# A nanobody interface on adenylate kinase

The site considered here, on adenylate kinase from Synechococcus sp., poses a problem of mixed chemistry. Acidic and basic side chains lie close together among small hydrophobic patches, so a binder must cover the nonpolar surface without leaving buried charges unpaired. All structures and binding effects described below come from computation rather than experiment.

Target sequence: MKQRLLFLGPPGAGKGTQAALLCDRHGLRHLSTGDLLRAEVSAGSALGQEAESVMNRGELVSDSLVLAIVKAQLGALNGQGWLLDGFPRNVAQAEALDPLLQELNQPIEAVVLLELDDAVLIERLLSRGRDDDNEAVIRNRLVVYADKTEPLIEHYRQRGLLQSVEAHGSIEAITERIEGVLA

Starting nanobody: QVQLVESGGGLVQAGGSLRLSCAASGRTFSAYRMAWFRQAPGKEREFVAAVRYGGSTNYADSVKGRFTISRDNAKNTVFLQMNSLKPEDTAVYYCAAYVPDDDGNPFLSDAYWGQGTQVTVSS

Predicted starting complex, target first:
């Protein structure tokens, strides 16, 4: 199975759930950017002190901070495979990540794009009841997601890395589809 | 996508006030959390204030009690009322639009940015 992975998908597609399951089953290091930021905060590192101030205020995190954390995590791996979840989210971030991975001799082997109909995504996001106000807000956020993600998808498609996976059905069925495209 | 245009900057004496405006164009304004950032010469861009579509706000400690952010969702406009200005508030002020992230804080490169408006506070 391919060992250096990136997951992409819209909000509500189950990306985090599938990433965690796949990493647990196949011994991959799950590099969730939210978890990595929180771990640096818990460790009290220099990066963690910077991250804590930003996260507590609901602020935008610098791309350089996240890249530094990712570089440190990948540099500490002893041949273990990994899965990036939550970064990159746009082409500028992908272009910053590519030379980092090349320097480390750890290029991405596959990019899994979870796909699900907008109607299902809207239902899931409405049922969460978090900081979404209504269906119109959620629809606009999906439009923004699509606008930002399309160039990123094309970036990886042109490199022959993109694998699209239908994210409907049971958690187990989706995991099996993902495993099928990573064989 | 959204285009952002700031206005209202200028020269003001310490202790004075300014009101910045940010006009947003595009049909997805309700998707965005809106924010003001500022950048002084030789420094990194820093957070000032944010406002959600529903009106809840968040402020940097350095501006709490002096600055007030608001949004007019009918007019796709964001405001920053800056009172009791200090020389250290001197910076280019940028309007930002970004979508909340499921996994934590969004990144600087995820936001749409205006071109900025200069605020200069003389002593």
């Amino acid at each position: 199975m391919k060992q250096r992975l990136l997951f992409l998908g819209p909000p509500g597609a189950g990306k985090g759930t599938q990433a965690a399951l796949l990493c647990d089953r196949h011994g991959l290091r799950h590099l969730s950017t939210g978890d990595l930021l929180r771990a640096e905060v818990s460790a009290g590192s220099a990066l963690g002190q910077e991250a804590e101030s930003v996260m507590n205020r609901g602020e935008l995190v610098s791309d350089s901070l996240v890249l530094a954390i990712v570089k440190a995590q990948l540099g500490a791996l002893n041949g273990q495979g990994w899965l990036l979840d939550g970064f990159p989210r746009n082409v500028a971030q992908a272009e910053a990540l590519d030379p980092l991975l090349q320097e480390l001799n750890q290029p991405i082997e596959a990019v899994v794009l979870l796909e699900l109909d907008d109607a299902v995504l809207i239902e899931r996001l409405l049922s969460r009841g978090r900081d979404d106000d209504n269906e119109a807000v959620i629809r606009n956020r999906l439009v923004v997601y699509a606008d930002k993600t399309e160039p990123l998808i094309e970036h990886y498609r042109q490199r022959g890395l993109l694998q699209s996976v239908e994210a409907h059905g049971s958690i187990e069925a989706i995991t099996e589809r993902i495993e099928g495209v990573l064989a | 996508q959204v285009q952002l245009v700031e206005s209202g900057g200028g020269l003001v004496q310490a202790g004075g006030s300014l009101r910045l405006s940010c006009a947003a164009s595009g049909r997805t304004f309700s998707a965005y959390r809106m924010a003001w950032f500022r950048q002084a010469p030789g420094k990194e861009r820093e957070f000032v204030a944010a406002v959600r579509y529903g009106g809840s706000t968040n402020y940097a400690d350095s501006v709490k009690g002096r600055f007030t952010i608001s949004r007019d969702n009918a007019k796709n406009t964001v405001f920053l009322q800056m009172n009791s200005l200090k020389p250290e508030d001197t910076a280019v002020y940028y309007c930002a639009a970004y979508v909340p992230d499921d996994d934590g804080n969004p990144f600087l490169s995820d936001a749409y940015w205006g071109q900025g408006t200069q605020v200069t506070v003389s002593s």

Residues are numbered sequentially along each chain, not by an antibody scheme. Every replacement was made in the binder, and each design was compared with the reference, the best design up to that point.

## The CDR loops and their initial partners

Y32F/Y53N reduced predicted binding. In the reference, Tyr32 of CDR1 had rested on the target's Val144, and Tyr53 of CDR2 on its Val137. Phenylalanine removed only a hydroxyl, whereas asparagine put a polar amide opposite a nonpolar group. No reliable pose emerged, so neither replacement could be singled out.

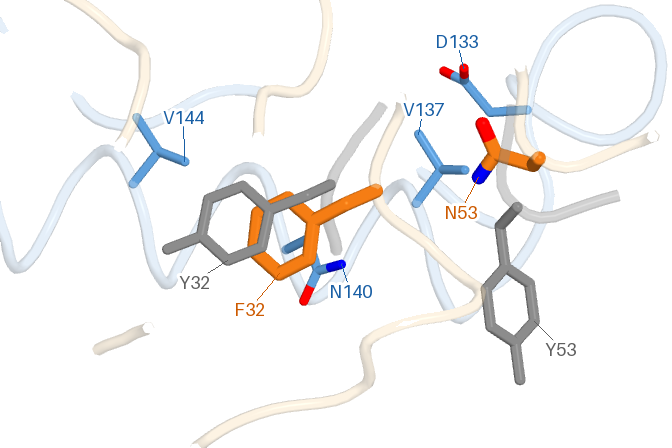
Y32F/Y53N near target Val137, Asn140 and Val144, with old side chains gray, new ones orange and target residues blue. Only one of the repeated predictions is pictured each time, with dashes for its possible hydrogen bonds; the description keeps to bonds found in a majority of the models.

R27L/N58L/Y98H/P100K came out far behind in the prediction. Arg27 had only grazed the target, but Asn58 had hydrogen-bonded to the backbone of target Arg57, which a leucine side chain cannot do. In CDR3, Tyr98 and Pro100 had lain against target Leu60 and Arg141. The complex was too uncertain to show which change mattered.

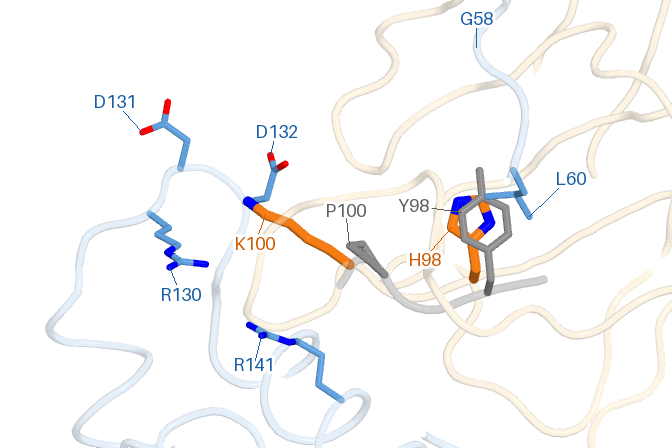
P100K and Y98H near target Leu60, Asp132 and Arg141.

Predicted affinity was much lower for S30V/L108S, which lacked a dependable pose. Valine could not keep Ser30's hydrogen bond to target Asn140. Leu108 in CDR3 had covered target Leu60 and Ser62 while pairing its backbone with Val61, and the smaller serine would presumably leave that patch exposed.

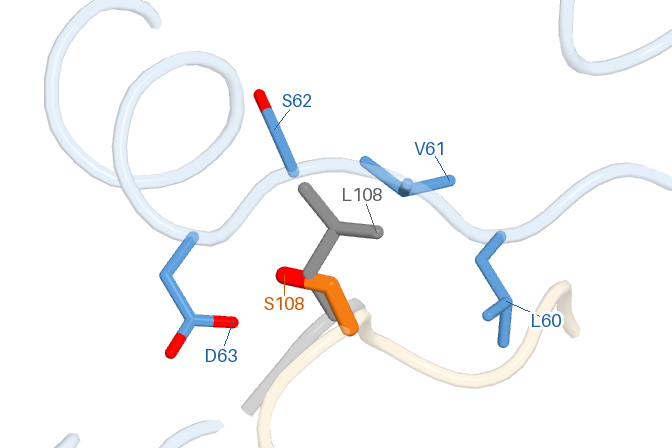
L108S beside target Leu60, Val61 and Ser62.

N58Y/D102E/D110Q/A111S was predicted to destabilize the complex greatly, leaving its geometry unresolved. In CDR3, Asp102 and Asp110 had formed salt bridges with target Arg128 and Arg89; one acid was lengthened and the other neutralized. Tyrosine also added bulk where Asn58 met the target backbone, while Ala111 had made little contact.

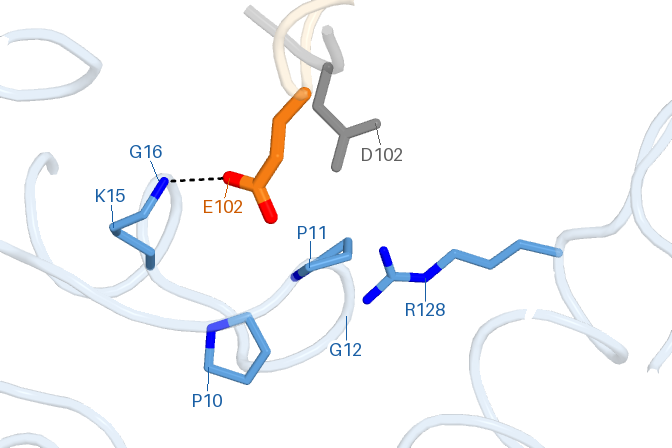
D102E near target Pro11, Lys15 and Arg128.

With S30V/R52L/P100E/F107P, predicted binding was sharply reduced and no trustworthy pose was found. Phe107 in CDR3 had nestled among target Val61, Val66, Phe87, Arg89 and Gln93, a space proline probably could not fill. However, Ser30's hydrogen bond, Pro100's packing and the peripheral Arg52 were altered too.

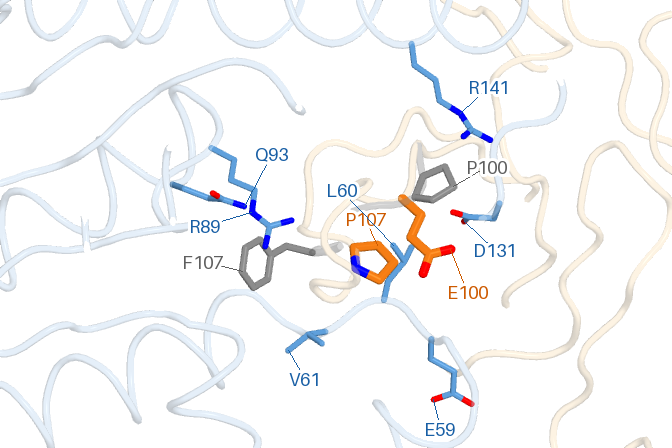
F107P/P100E laid onto the reference pose, near target Val61, Arg89, Gln93 and Arg141.

## CDR2 and the neighboring contacts

Y53V/N58T greatly improved predicted binding and became the reference. Val53 still met target Val137, so a compact hydrophobic group appeared sufficient there. Thr58 hydrogen-bonded to target Glu59 in place of the Arg57 backbone. CDR1 also rearranged: Arg33 gained a salt bridge to target Asp132, and Ala31 and Tyr32 engaged Asn140 as Thr28 and Ser30 withdrew. The benefit may have come from this reseating as much as from either side chain.

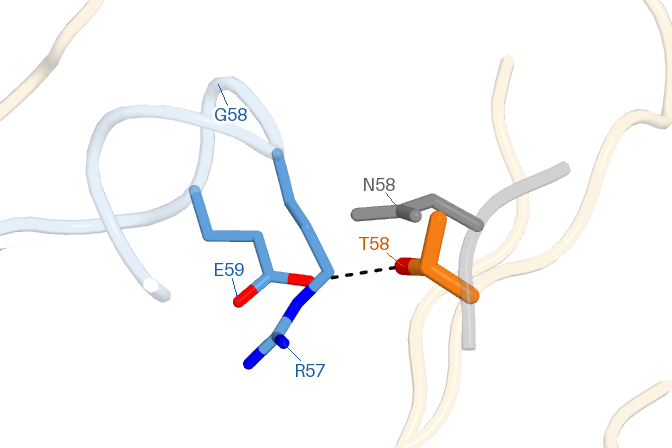
N58T beside target Arg57, Gly58 and Glu59.

Y32H/T58R/D102K/S109H gave far lower predicted affinity and no credible pose. Asp102 now bridged target Arg128 and Arg141, where lysine would likely be repelled. Ser109 in CDR3 had hydrogen-bonded to target Asp63, Asn90 and Gln93, a network histidine might crowd. Tyr32's packing and Thr58's hydrogen bond were also at stake.

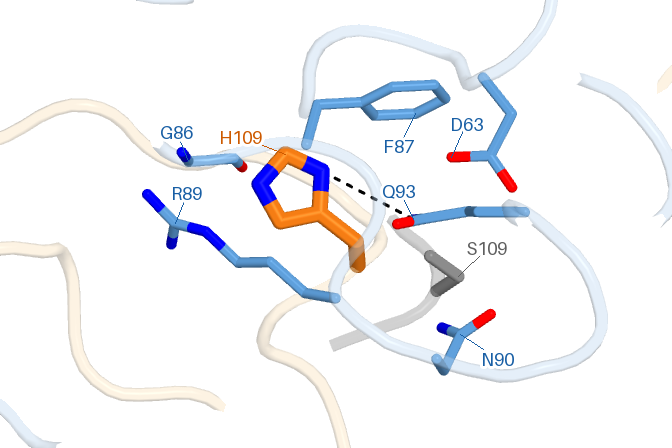
S109H among target Asp63, Asn90 and Gln93.

The prediction put R27N/Y32K far behind, without settling on a binding mode. Arg27 had no persistent contact, whereas Tyr32 had leaned on target Asn140. Exchanging that ring for a flexible cation was the likelier cause, although an indirect effect on CDR1 shape remained possible.

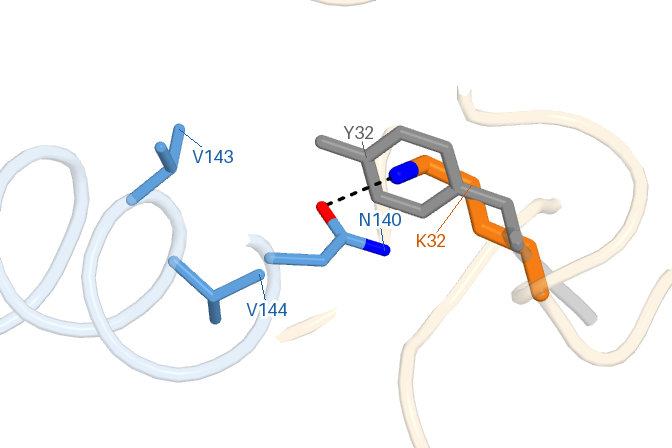
Y32K near target Asn140, Val143 and Val144.

R33T/R52Y/T58M/D103A strongly reduced predicted binding. Arg33, Arg52 and Thr58 had hydrogen-bonded to target Gly58, Arg57 and Glu59, respectively, and Arg33 also paired with Asp132; the binder's Asp103 had been marginal. With no well-defined complex to inspect, the loss of this polar network was only a plausible explanation.

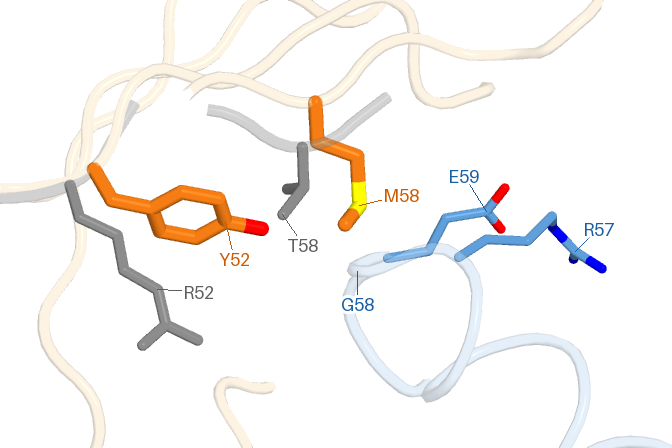
T58M and R52Y beside target Arg57, Gly58 and Glu59.

## CDR3 and the flanking CDR1 surface

Y59F/P106V was predicted to destabilize the complex substantially. Tyr59 in CDR2 had scarcely reached the target, and Val106 kept proline's packing on target Leu60 and backbone pairing with Val61. Elsewhere, Asp101 gained packing on target Arg89, but Pro100 lost its hold on Val137 and Arg141. CDR3 may have shifted, though the local contacts did not explain so large a loss.

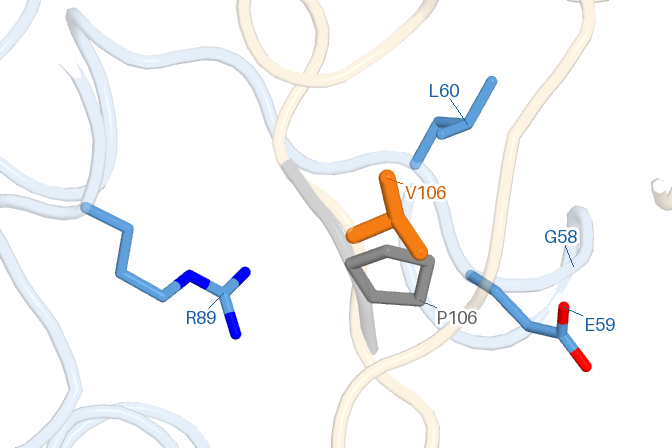
P106V near target Glu59, Leu60 and Arg89.

Predicted affinity was lower with T28R/D102L. Arg28 settled against target Asn140, which threonine had hardly reached. Leu102 touched target Pro11, Leu125, Arg128, Arg130 and Arg141, but gave up aspartate's salt bridges to Arg128 and Arg141. Broader packing apparently did not compensate for leaving these arginines without a countercharge.

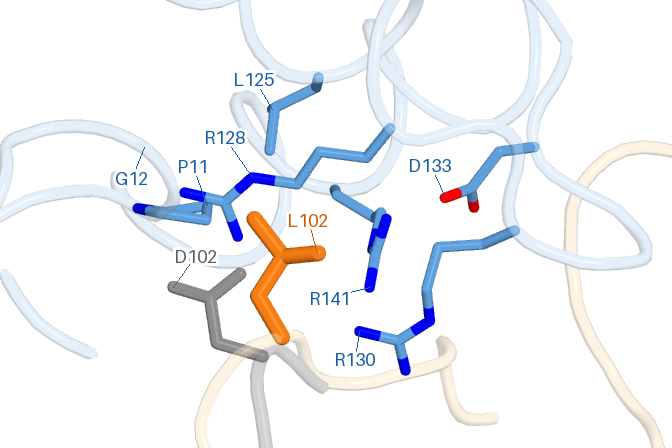
D102L among target Pro11, Leu125, Arg128, Arg130 and Arg141.

R33Y/V99E came out far behind in the prediction, and its placement was uncertain. Tyrosine could not sustain Arg33's salt bridge with target Asp132. Val99 in CDR3 had fitted against target Asn140, Arg141 and Val144, where a partly buried glutamate might be costly despite the nearby arginine.

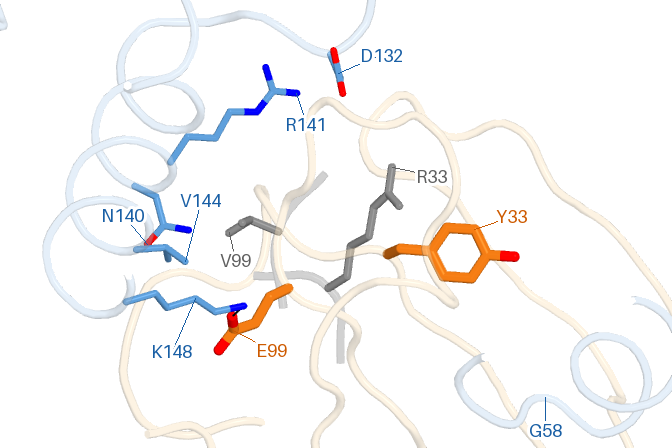
V99E and R33Y near target Asp132, Arg141 and Val144.

For R27I/D101S/D110G/Y112K, predicted binding was greatly reduced, with no convincing pose. Arg27 had lacked a steady partner, but Asp101 and Asp110 had both formed salt bridges with target Arg89, and both charges were removed. Tyr112 had spanned target Val144, Asp147 and Lys148, so lysine there sacrificed a ring and risked repulsion from Lys148.

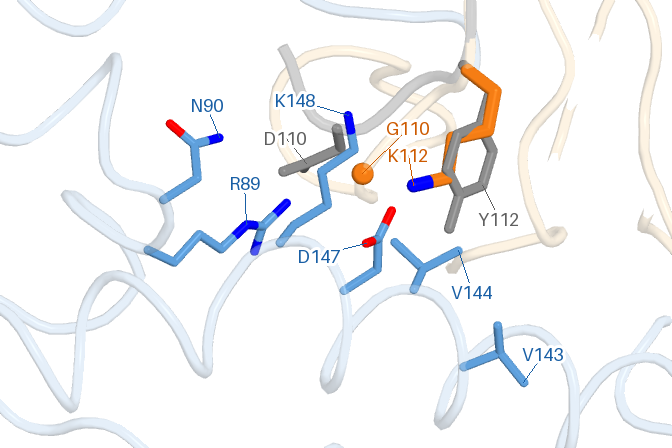
Y112K and D110G laid onto the reference pose, near target Arg89, Asn90, Asp147 and Lys148.

P100K/N105M improved predicted binding and was carried forward. Lys100 traded proline's packing for a salt bridge with target Asp133, keeping the backbone hydrogen bond to Arg141. Met105 retained asparagine's contacts with target Met55 and Val61, reached Leu37 and added a backbone hydrogen bond to Arg89. A flexible nonpolar chain seemed to suit that patch, although Ala31 and Ala111 each lost a contact. P100K had earlier appeared in a losing combination, which evidently said little about it alone.

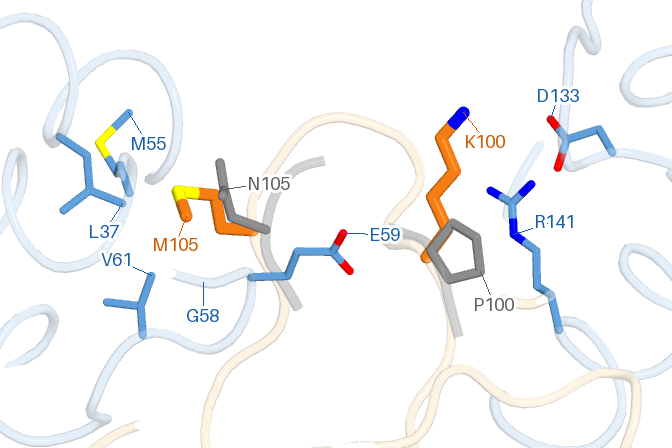
N105M and P100K near target Leu37, Met55, Val61 and Asp133.

T28E/K100L/P106V/D110G gave higher predicted affinity and became the reference. Glu28 bonded to target Asn140 through its backbone. Leu100 gave up the Asp133 salt bridge and lay against target Glu59, still bonding to Arg141. Val106, whose backbone NH proline lacks, paired with target Glu59 as well as Val61. Gly110 surrendered its links to target Arg89, Asn90 and Gln93, but Asp101 and Asp103 paired with Arg89 in this complex. P106V and D110G had each featured in a losing design, so their value may depend on context; no single replacement could be credited.

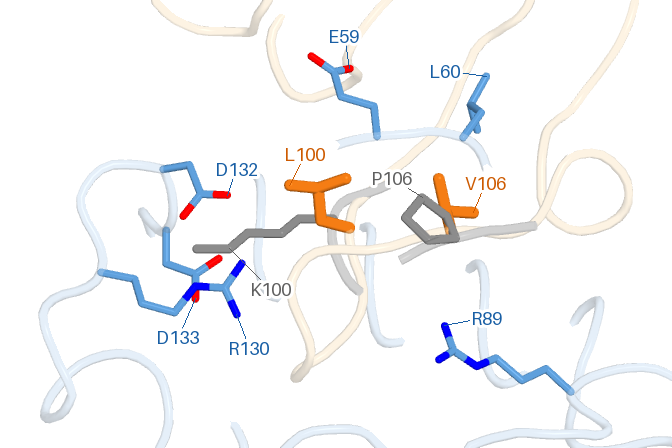
P106V and K100L near target Glu59, Leu60 and Asp133.

## Requirements of the site

This design was the best overall, far ahead of the start in the prediction and with a confidently modelled interface. It carried T28E/Y53V/N58T/P100L/N105M/P106V/D110G.

Final nanobody: QVQLVESGGGLVQAGGSLRLSCAASGREFSAYRMAWFRQAPGKEREFVAAVRVGGSTTYADSVKGRFTISRDNAKNTVFLQMNSLKPEDTAVYYCAAYVLDDDGMVFLSGAYWGQGTQVTVSS

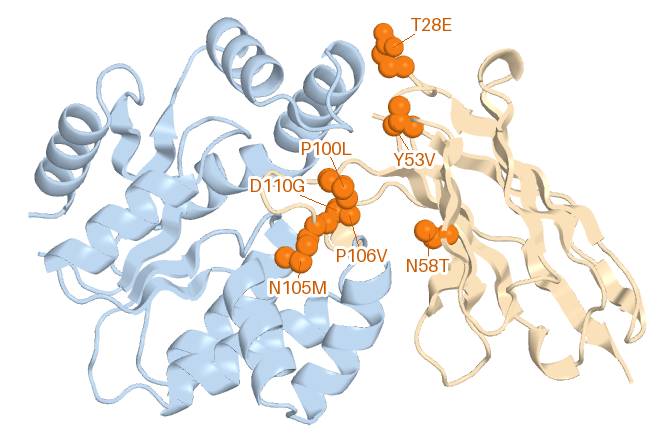
The final complex, with the target pale blue, the binder pale orange and side chains that differ from the start as orange spheres.

The predictions favored an interface carried mainly by CDR3. Binder positions 106 and 108 paired their backbones with target Val61 and covered Leu60, flanked by nonpolar Met105 and aromatic Phe107. Small, polar Ser109 served target Asp63, Asn90 and Gln93. Acids at 101 to 103 faced target Arg89 and Arg141, while Arg33 and Arg52 supplied the opposite charge to target Asp132 and Glu59. Along the target helix bearing Val137 and Val144, the preferred binder side chains were valine at 53 and 99 and tyrosine at 32 and 112. Positions 100 and 110 were more permissive.

Because replacements came in groups, the cautions remain inferences. The predictions argued against shrinking Phe107 or Leu108, enlarging Ser109, charging position 99, replacing Tyr32, Arg33 or Asp102, and removing several acidic partners of target Arg89 at once. They favored adding nonpolar contact where the target was nonpolar while keeping its arginines paired.